# A minibinder for inosine 5'-monophosphate dehydrogenase from Planctomycetaceae

Target sequence: MTHNSLTARDIMTRKVISLTPDQDLFEVMSLLVKNKISGAPVVDRNGRYLGVFSEKSSISLLMDAAERGTPTNRIEAFVDTDAETVSPGTGLLTIAQMFMSAQYRRLPVLEKGRVIGLISRRDVLKAAHRFMDPVEPSDSGILYLSSTRDRSQAPVA

Starting binder: MEDKEEKRRKFRKELRESAEEYLEAYEKAADGEDEDEAEELLRELWLELVEKFQKLYREFEKDR

In silico complex, binder last:
């Protein structure tokens, strides 16, 4: 590949765990723990992207809700509608730069307002390793740990 | 009685302390060396924060 022209579509994880705005916070907390993820896209009943709920992005919104009066536990109040996303054609180097410039855990890939995939830092690293050297991951802690928490605790199914 | 306002104030204080602890750990992770260890700590601190928020939420729910 002459220009390292891999894109978000080429490297993204296609099975996306999504949330809806009417879920309660405890339900979402349990889902994130069970699936070993730190956030997920939020979609409406028609599948249209609304934003991201993540551990990091939720902090200020949770504090605002707690200070402003009667809190809600519906995650709609804690959705980051301004979180960065990428298009399917966004190049690998741009995506890597986004992860370096901010501490995102995952970036949604949007196509026509719908989430078609997610990209993690691990997806970027995996793509980079395939270009440089094929790496046979050890079956010890490294593979299930492949720098991801999803593997270490997540049941396969 | 003031019991419910005192509980709400207490839970807000605990929540704020948990939020400060998370954010402090988050900034250290930005300087940090061991990404996996930092991620585990951040996950644990976030779970504590959410549970404290739920305690506050449940306190308000008692009045419904």
């Amino acid at each position: 590949m002459t220009h390292n022209s891999l894109t978000a579509r080429d490297i993204m994880t296609r099975k996306v765990i999504s949330l809806t705005p009417d879920q309660d916070l405890f339900e979402v907390m349990s889902l994130l723990v069970k699936n070993k993820i730190s956030g997920a896209p939020v979609v409406d009943r028609n599948g249209r992207y609304l934003g991201v709920f993540s551990e990091k992005s939720s902090i200020s919104l949770l504090m605002d809700a707690a200070e402003r009066g009667t809190p809600t536990n519906r995650i709609e109040a804690f959705v980051d509608t301004d979180a960065e996303t990428v298009s399917p054609g966004t190049g690998l180097l741009t995506i890597a730069q986004m992860f370096m410039s901010a501490q995102y855990r995952r970036l949604p890939v949007l196509e026509k307002g719908r989430v078609i995939g997610l990209i993690s830092r691990r997806d970027v690293l995996k793509a980079a390793h395939r270009f440089m050297d094929p790496v046979e991951p050890s079956d010890s802690g490294i593979l299930y740990l492949s720098s991801t928490r999803d593997r270490s605790q997540a049941p396969v199914a | 009685m003031e019991d419910k306002e005192e509980k709400r104030r207490k839970f807000r204080k605990e929540l704020r302390e948990s939020a400060e602890e998370y954010l402090e750990a988050y900034e250290k992770a930005a300087d940090g060396e061991d990404e996996d260890e930092a991620e585990e700590l951040l996950r644990e601190l976030w779970l504590e924060l959410v549970e404290k928020f739920q305690k506050l939420y449940r306190e308000f729910e008692k009045d419904r």

All structures and binding outcomes here come from computational prediction rather than measurement.

## The two helices and their aromatic contacts

The first variant changes the binder by Y to M at position 22, L to V at 49 and L to I at 56. Y22 rests on target K56 and I59, L49 on target I59 and L62, and L56 on target A66 and P71. It is predicted to bind worse than the start, which remains the reference. The model cannot place it reliably, so the cause is unclear.

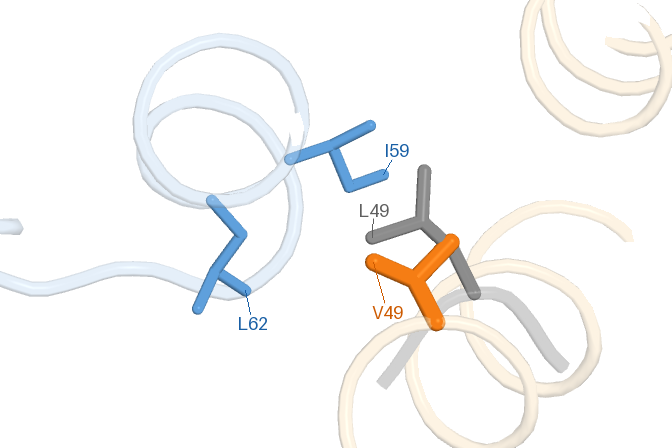
L to V at binder position 49 beside target I59 and L62, with the old side chain gray, the new one orange and target residues blue. The close-ups each come from a single predicted structure, whose polar contacts are dashed; the description keeps to bonds found in a majority of the models.

Next come A to R at position 19, E to P at 37, E to L at 39 and Q to Y at 54. A19 touches target M63, E39 pairs with target R105, and the others make little contact. Predicted binding is about unchanged, so the reference stays. The pose shifts, and Y54 gains packing and a hydrogen bond to target N73, perhaps offsetting the lost salt bridge.

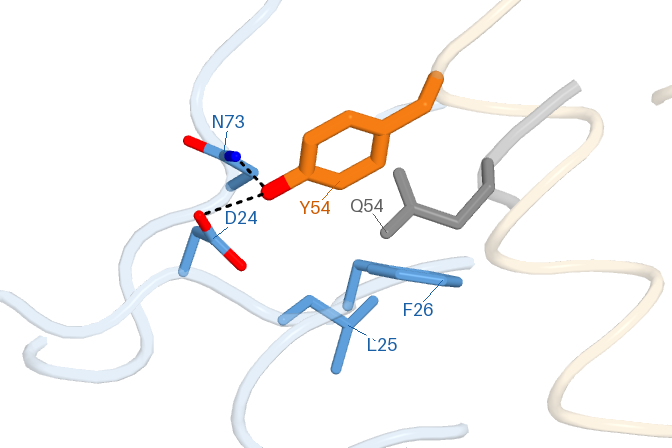
Q to Y at position 54, with target D24, L25, F26 and N73.

E to Q at position 37 accompanies F to Y at 53. E37 has no steady contact, while binder F53 sits among target L25, L62, A65, A66, P71 and F78. The pair is expected to help and becomes the reference. Y53 keeps that packing and hydrogen-bonds to the backbone of target T72. This is the likely gain, although the substitutions are not tested separately.

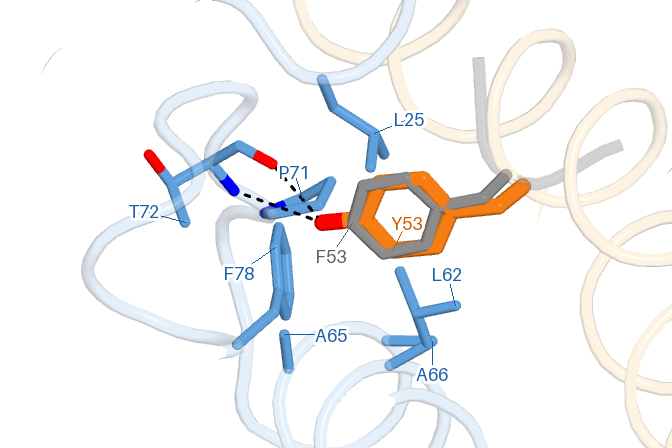
F to Y at position 53, with target L25, L62, P71, T72 and neighbors.

The following variant has A to E at position 30, R to M at 43 and L to Q at 49. The old residues meet target Q103, E55 (through a salt bridge) and I59, respectively. It is inferior by the score and is dropped. E30 hydrogen-bonds to target Q103 and M43 lies on target I37 and S38, but Q49 puts a polar amide against hydrophobic target I59, a plausible cost.

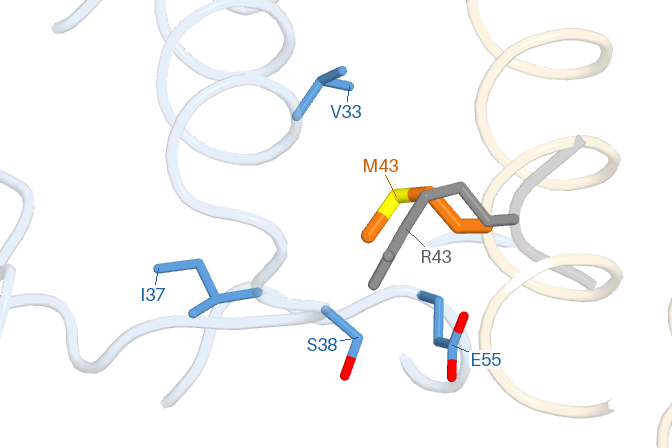
R to M at position 43, with target V33, I37, S38 and E55.

## Along helix 2

L to P at position 42 comes with F to L at 60. L42 grazes target R105, and F60 covers the target loop at G69, T70 and P71. These substitutions are expected to hurt. L60 reaches only target P71, and binder Y26 loses target Q103. Both the reduced loop coverage and a helix-disrupting proline could contribute.

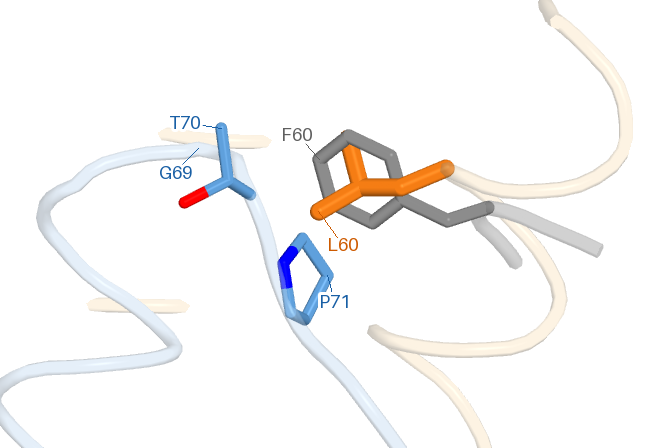
F to L at position 60, with target G69, T70 and P71.

The next substitutions are L to G at position 42, L to V at 49, V to T at 50 and L to M at 56. L42 is marginal, L49 touches target I59, V50 target L25, F26 and M29, and L56 target A66. This variant is predicted to bind far worse. M56 adds target P71, but T50 retains only target M29. A hydroxyl probably suits that greasy patch poorly, and glycine may loosen the helix.

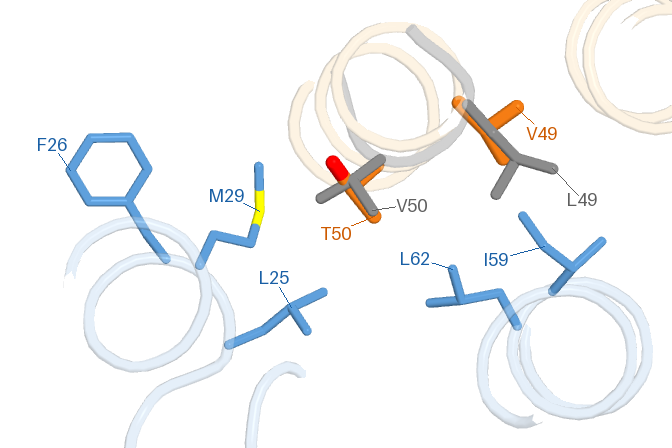
V to T at position 50 and L to V at 49, with target L25, F26, M29, I59 and L62.

## The pocket around binder position 53

Y to N at position 26, Y to K at 53 and F to Q at 60 replace rings that contact, in turn, target K56 and Q103, the pocket beside target T72, and the target's G69–P71 loop. By the score, the result is far inferior. No dependable pose emerges. Lost aromatic packing and a charge in a hydrophobic pocket are reasonable suspects.

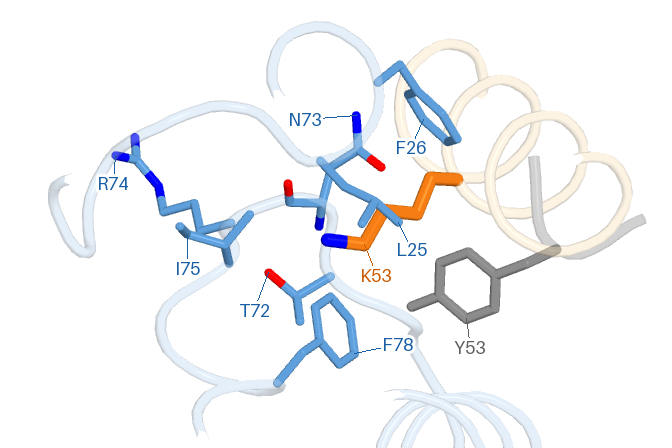
Y to K at position 53, laid onto the earlier design's pose, with target L25, F26, T72, F78 and neighbors.

Another variant combines Y to R at position 22, L to M at 49 and Y to F at 53. Y22 and L49 share target I59, while Y53 bonds to target T72. It is predicted to bind much worse, again without a reliable pose. Phenylalanine at 53 works in the starting design, so the missing hydroxyl alone seems insufficient, and changes at 22 or 49 probably contribute.

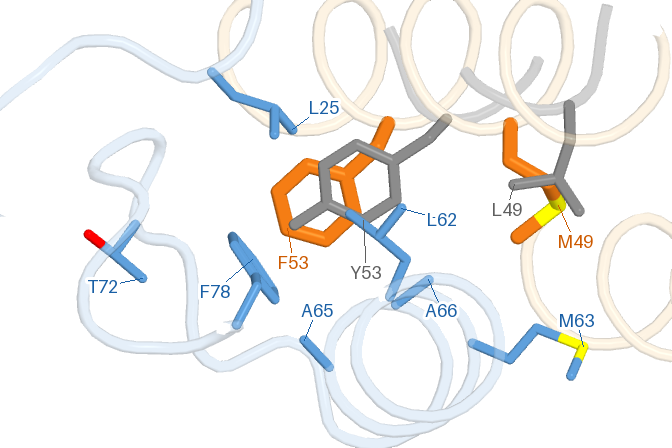
Y to F at position 53 and L to M at 49, with target L25, L62, T72 and neighbors.

## The middle and edges of the interface

Now come L to F at position 23, L to Q at 42, L to K at 47 and Y to L at 57. L23 touches target I59, L42 grazes target R105, L47 meets target M29 and V33, and Y57 target T72 and N73. The score is essentially level, and the reference stands. F23 adds target K56, Q42 hydrogen-bonds to target R105, and L57 adds target F26 and P71. Losses may balance these gains, as K47 gives up target V33 and Y53 loses target A65 and A66.

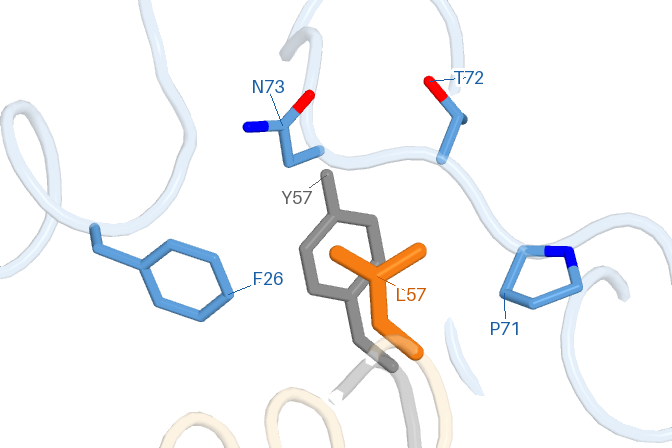
Y to L at position 57, with target F26, P71, T72 and N73.

L to E at position 42, W to Q at 46 and L to I at 49 follow. Between marginal L42 and L49 on target I59, W46 packs against target M29, L32, F53 and E55 and hydrogen-bonds to target E55 and S58. The set is expected to hurt greatly. Q46 keeps the bond to target S58 but loses target L32 and F53, suggesting that the ring's bulk matters. E42 pairs with target R105 but sits near the like charge of target E55.

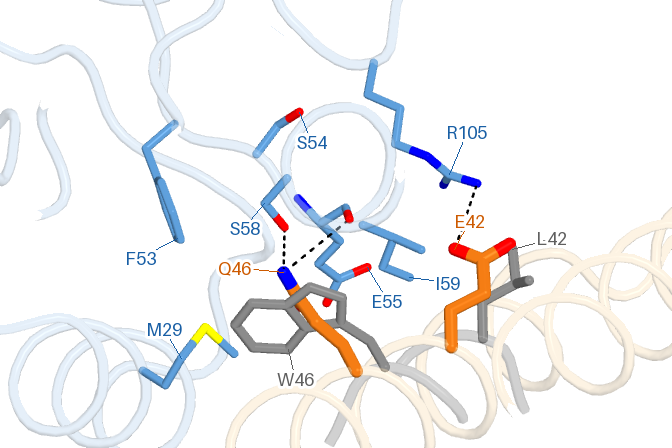
W to Q at position 46 and L to E at 42, with target M29, F53, E55, S58, R105 and neighbors.

L to V at position 15 is paired with E to R at 35. L15 lies on target M63, and E35 only brushes target R121. Predicted binding hardly moves, and neither is kept. V15 meets target A66 instead and R35 finds no steady partner, so both sites appear tolerant.

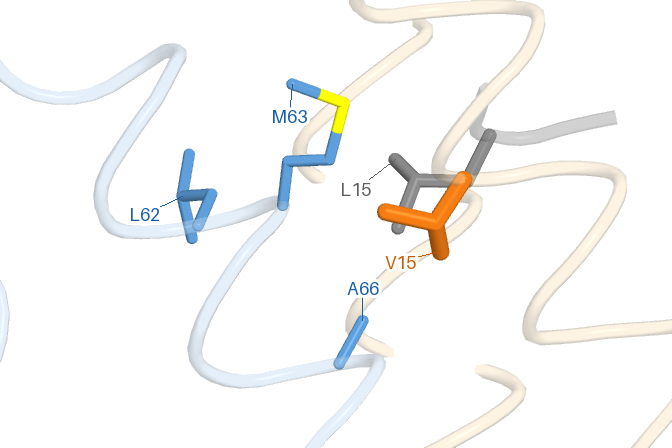
L to V at position 15, with target L62, M63 and A66.

With R to Y at position 12 and L to F at 42, the residues replaced hydrogen-bond to the backbone of target A66 and graze target R105, respectively. The variant is inferior by the score. Y12 packs on target M63, A66 and E67 without that bond, F42 stays marginal, and Y26 loses target Q103. The added packing apparently cannot replace the hydrogen bonds.

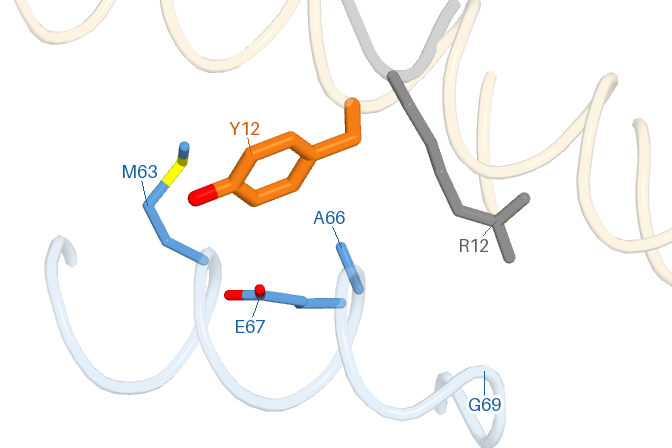
R to Y at position 12, with target M63, A66, E67 and G69.

The next variant carries L to A at position 45, E to K at 48 and Q to E at 54. Only Q54 has a steady contact, with target F26. It is predicted to bind better and becomes the reference. The new residues add no contacts, so there is no direct explanation. A subtle repositioning may matter, since W46 gains target I59, L49 target L62 and Y53 target F26, while some helix 1 contacts fade.

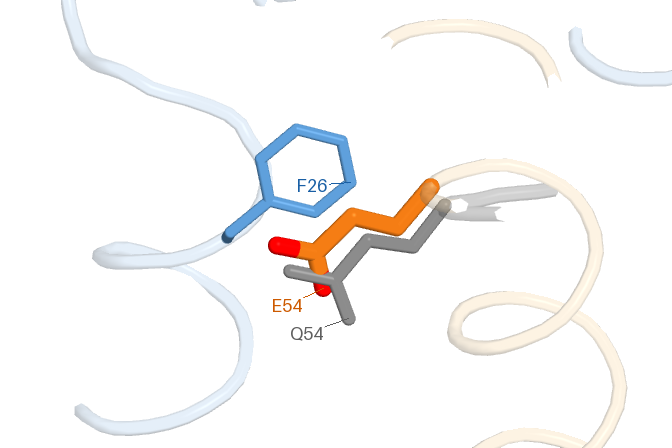
Q to E at position 54, with target F26.

## The target's helices and flanking loops

A to L at position 19, L to F at 23, R to Y at 43 and V to M at 50 come together. A19 touches target M63, L23 now has no steady partner, and V50 meets target F26 and M29. R43 touches target V33, bonds to the backbone of target I37 and pairs with target E55. This variant is superior by the score and is carried forward as the reference. L19 adds target L62, F23 reaches target I59, and M50 spans target L25, M29, S58 and L62. Y43 keeps the backbone bond without the salt bridge, and binder R8 engages the target's R68–T70 stretch. Fuller hydrophobic packing is a likely reason, though no single substitution can take the credit.

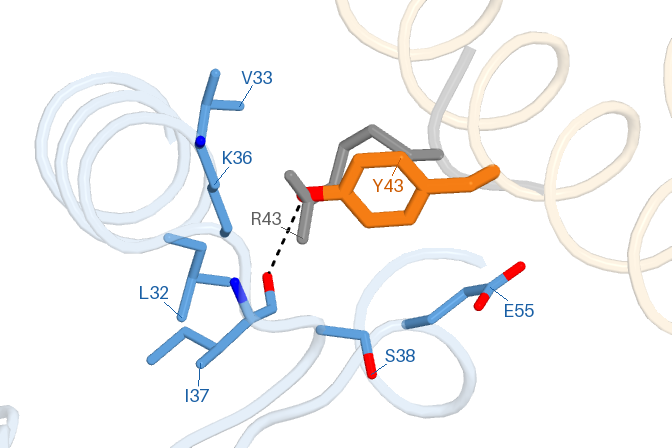
R to Y at position 43, with target V33, I37, S38, E55 and neighbors.

Then come D to T at position 3, R to K at 8 and L to I at 47. D3 has no steady contact, R8 bonds to the backbone of target R68 and rests on target G69 and T70, and L47 touches target V33. The combination is expected to hurt. I47 holds its contact, but K8 merely brushes target G69, suggesting that charge alone cannot replace arginine's reach and hydrogen bonding.

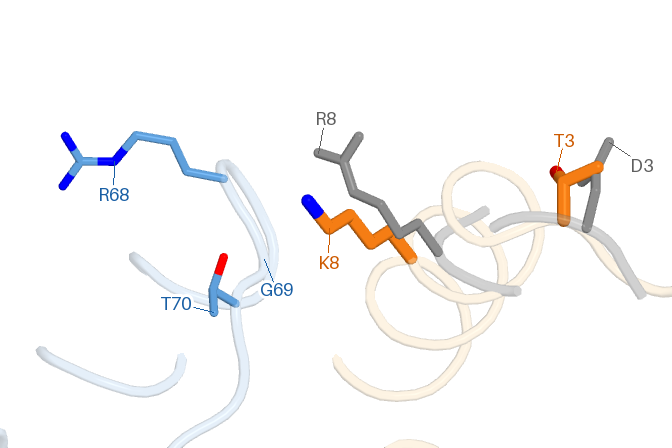
R to K at position 8 and D to T at 3, with target R68, G69 and T70.

Y to F at position 43 joins F to K at 60 and E to V at 61. Y43 bonds to target I37, F60 covers target T70 and P71, and E61 grazes target P71. The variant is predicted to bind far worse. F43 still packs but lacks the bonding hydroxyl, K60 retains only target P71, and V61 has no steady contact. R8 also loses its loop packing, so both ends of the interface probably suffer.

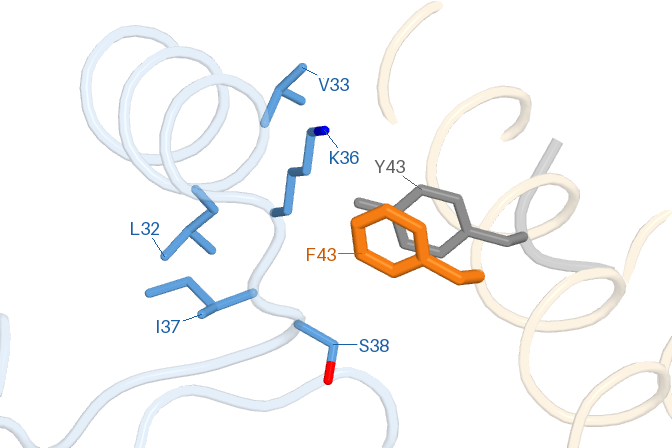
Y to F at position 43, with target L32, V33, K36, I37 and S38.

A further variant has R to K at position 8, W to F at 46, M to L at 50 and F to Y at 60. R8 and F60 hold the target loop around T70, W46 bonds to target S58, and M50 spans the patch from target L25 to L62. It is inferior by the score. K8 disengages, F46 cannot make the hydrogen bond, L50 keeps only target M29 and Y60 only target P71. These conservative changes seem to thin the interface in several places.

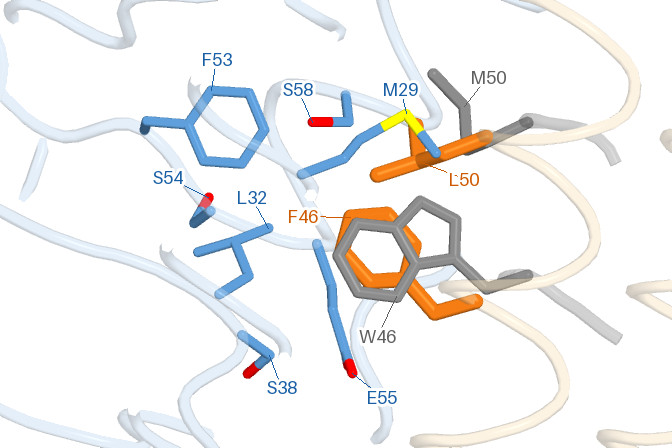
W to F at position 46 and M to L at 50, with target M29, S38, E55, S58 and neighbors.

## What this target wants

The best design is the reference that introduces L19, F23, Y43 and M50, also retaining Q37, A45, K48, Y53 and E54. It is predicted to bind far better than the start, with a confidently modelled interface.

Final binder: MEDKEEKRRKFRKELRESLEEYFEAYEKAADGEDEDQAEELLYEAWLKLMEKYEKLYREFEKDR

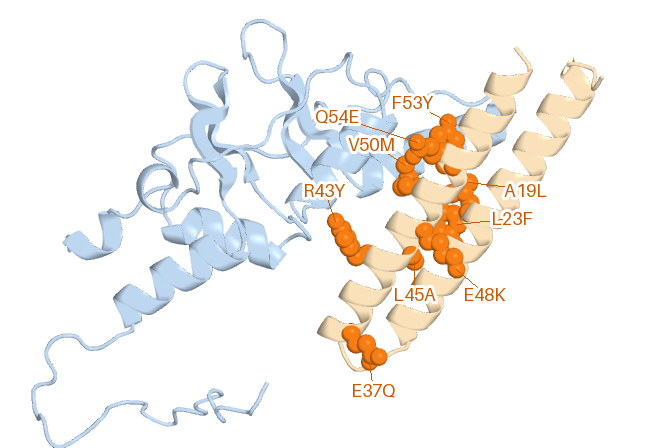
The final complex, with the target pale blue, the binder pale orange and side chains that differ from the start as orange spheres.

The predictions favor substantial hydrophobic side chains over target L25, M29, I59, L62 and M63, supplied by binder L19, F23, L49 and M50. They also favor rings that both pack and hydrogen-bond: Y22 to target E55, Y43 to target I37, W46 to target S58 and Y53 to target T72. Around the target's A66–P71 stretch, they prefer arginines at binder positions 8 and 12 for backbone bonds, and phenylalanines at 11 and 60 for packing.

Because substitutions always come in groups, the cautions are inferences. The predictions argue against polar residues at binder positions 49 and 50, lysine at 8 or 53, shrinking W46, replacing F60, and putting proline or glycine at 42 within helix 2.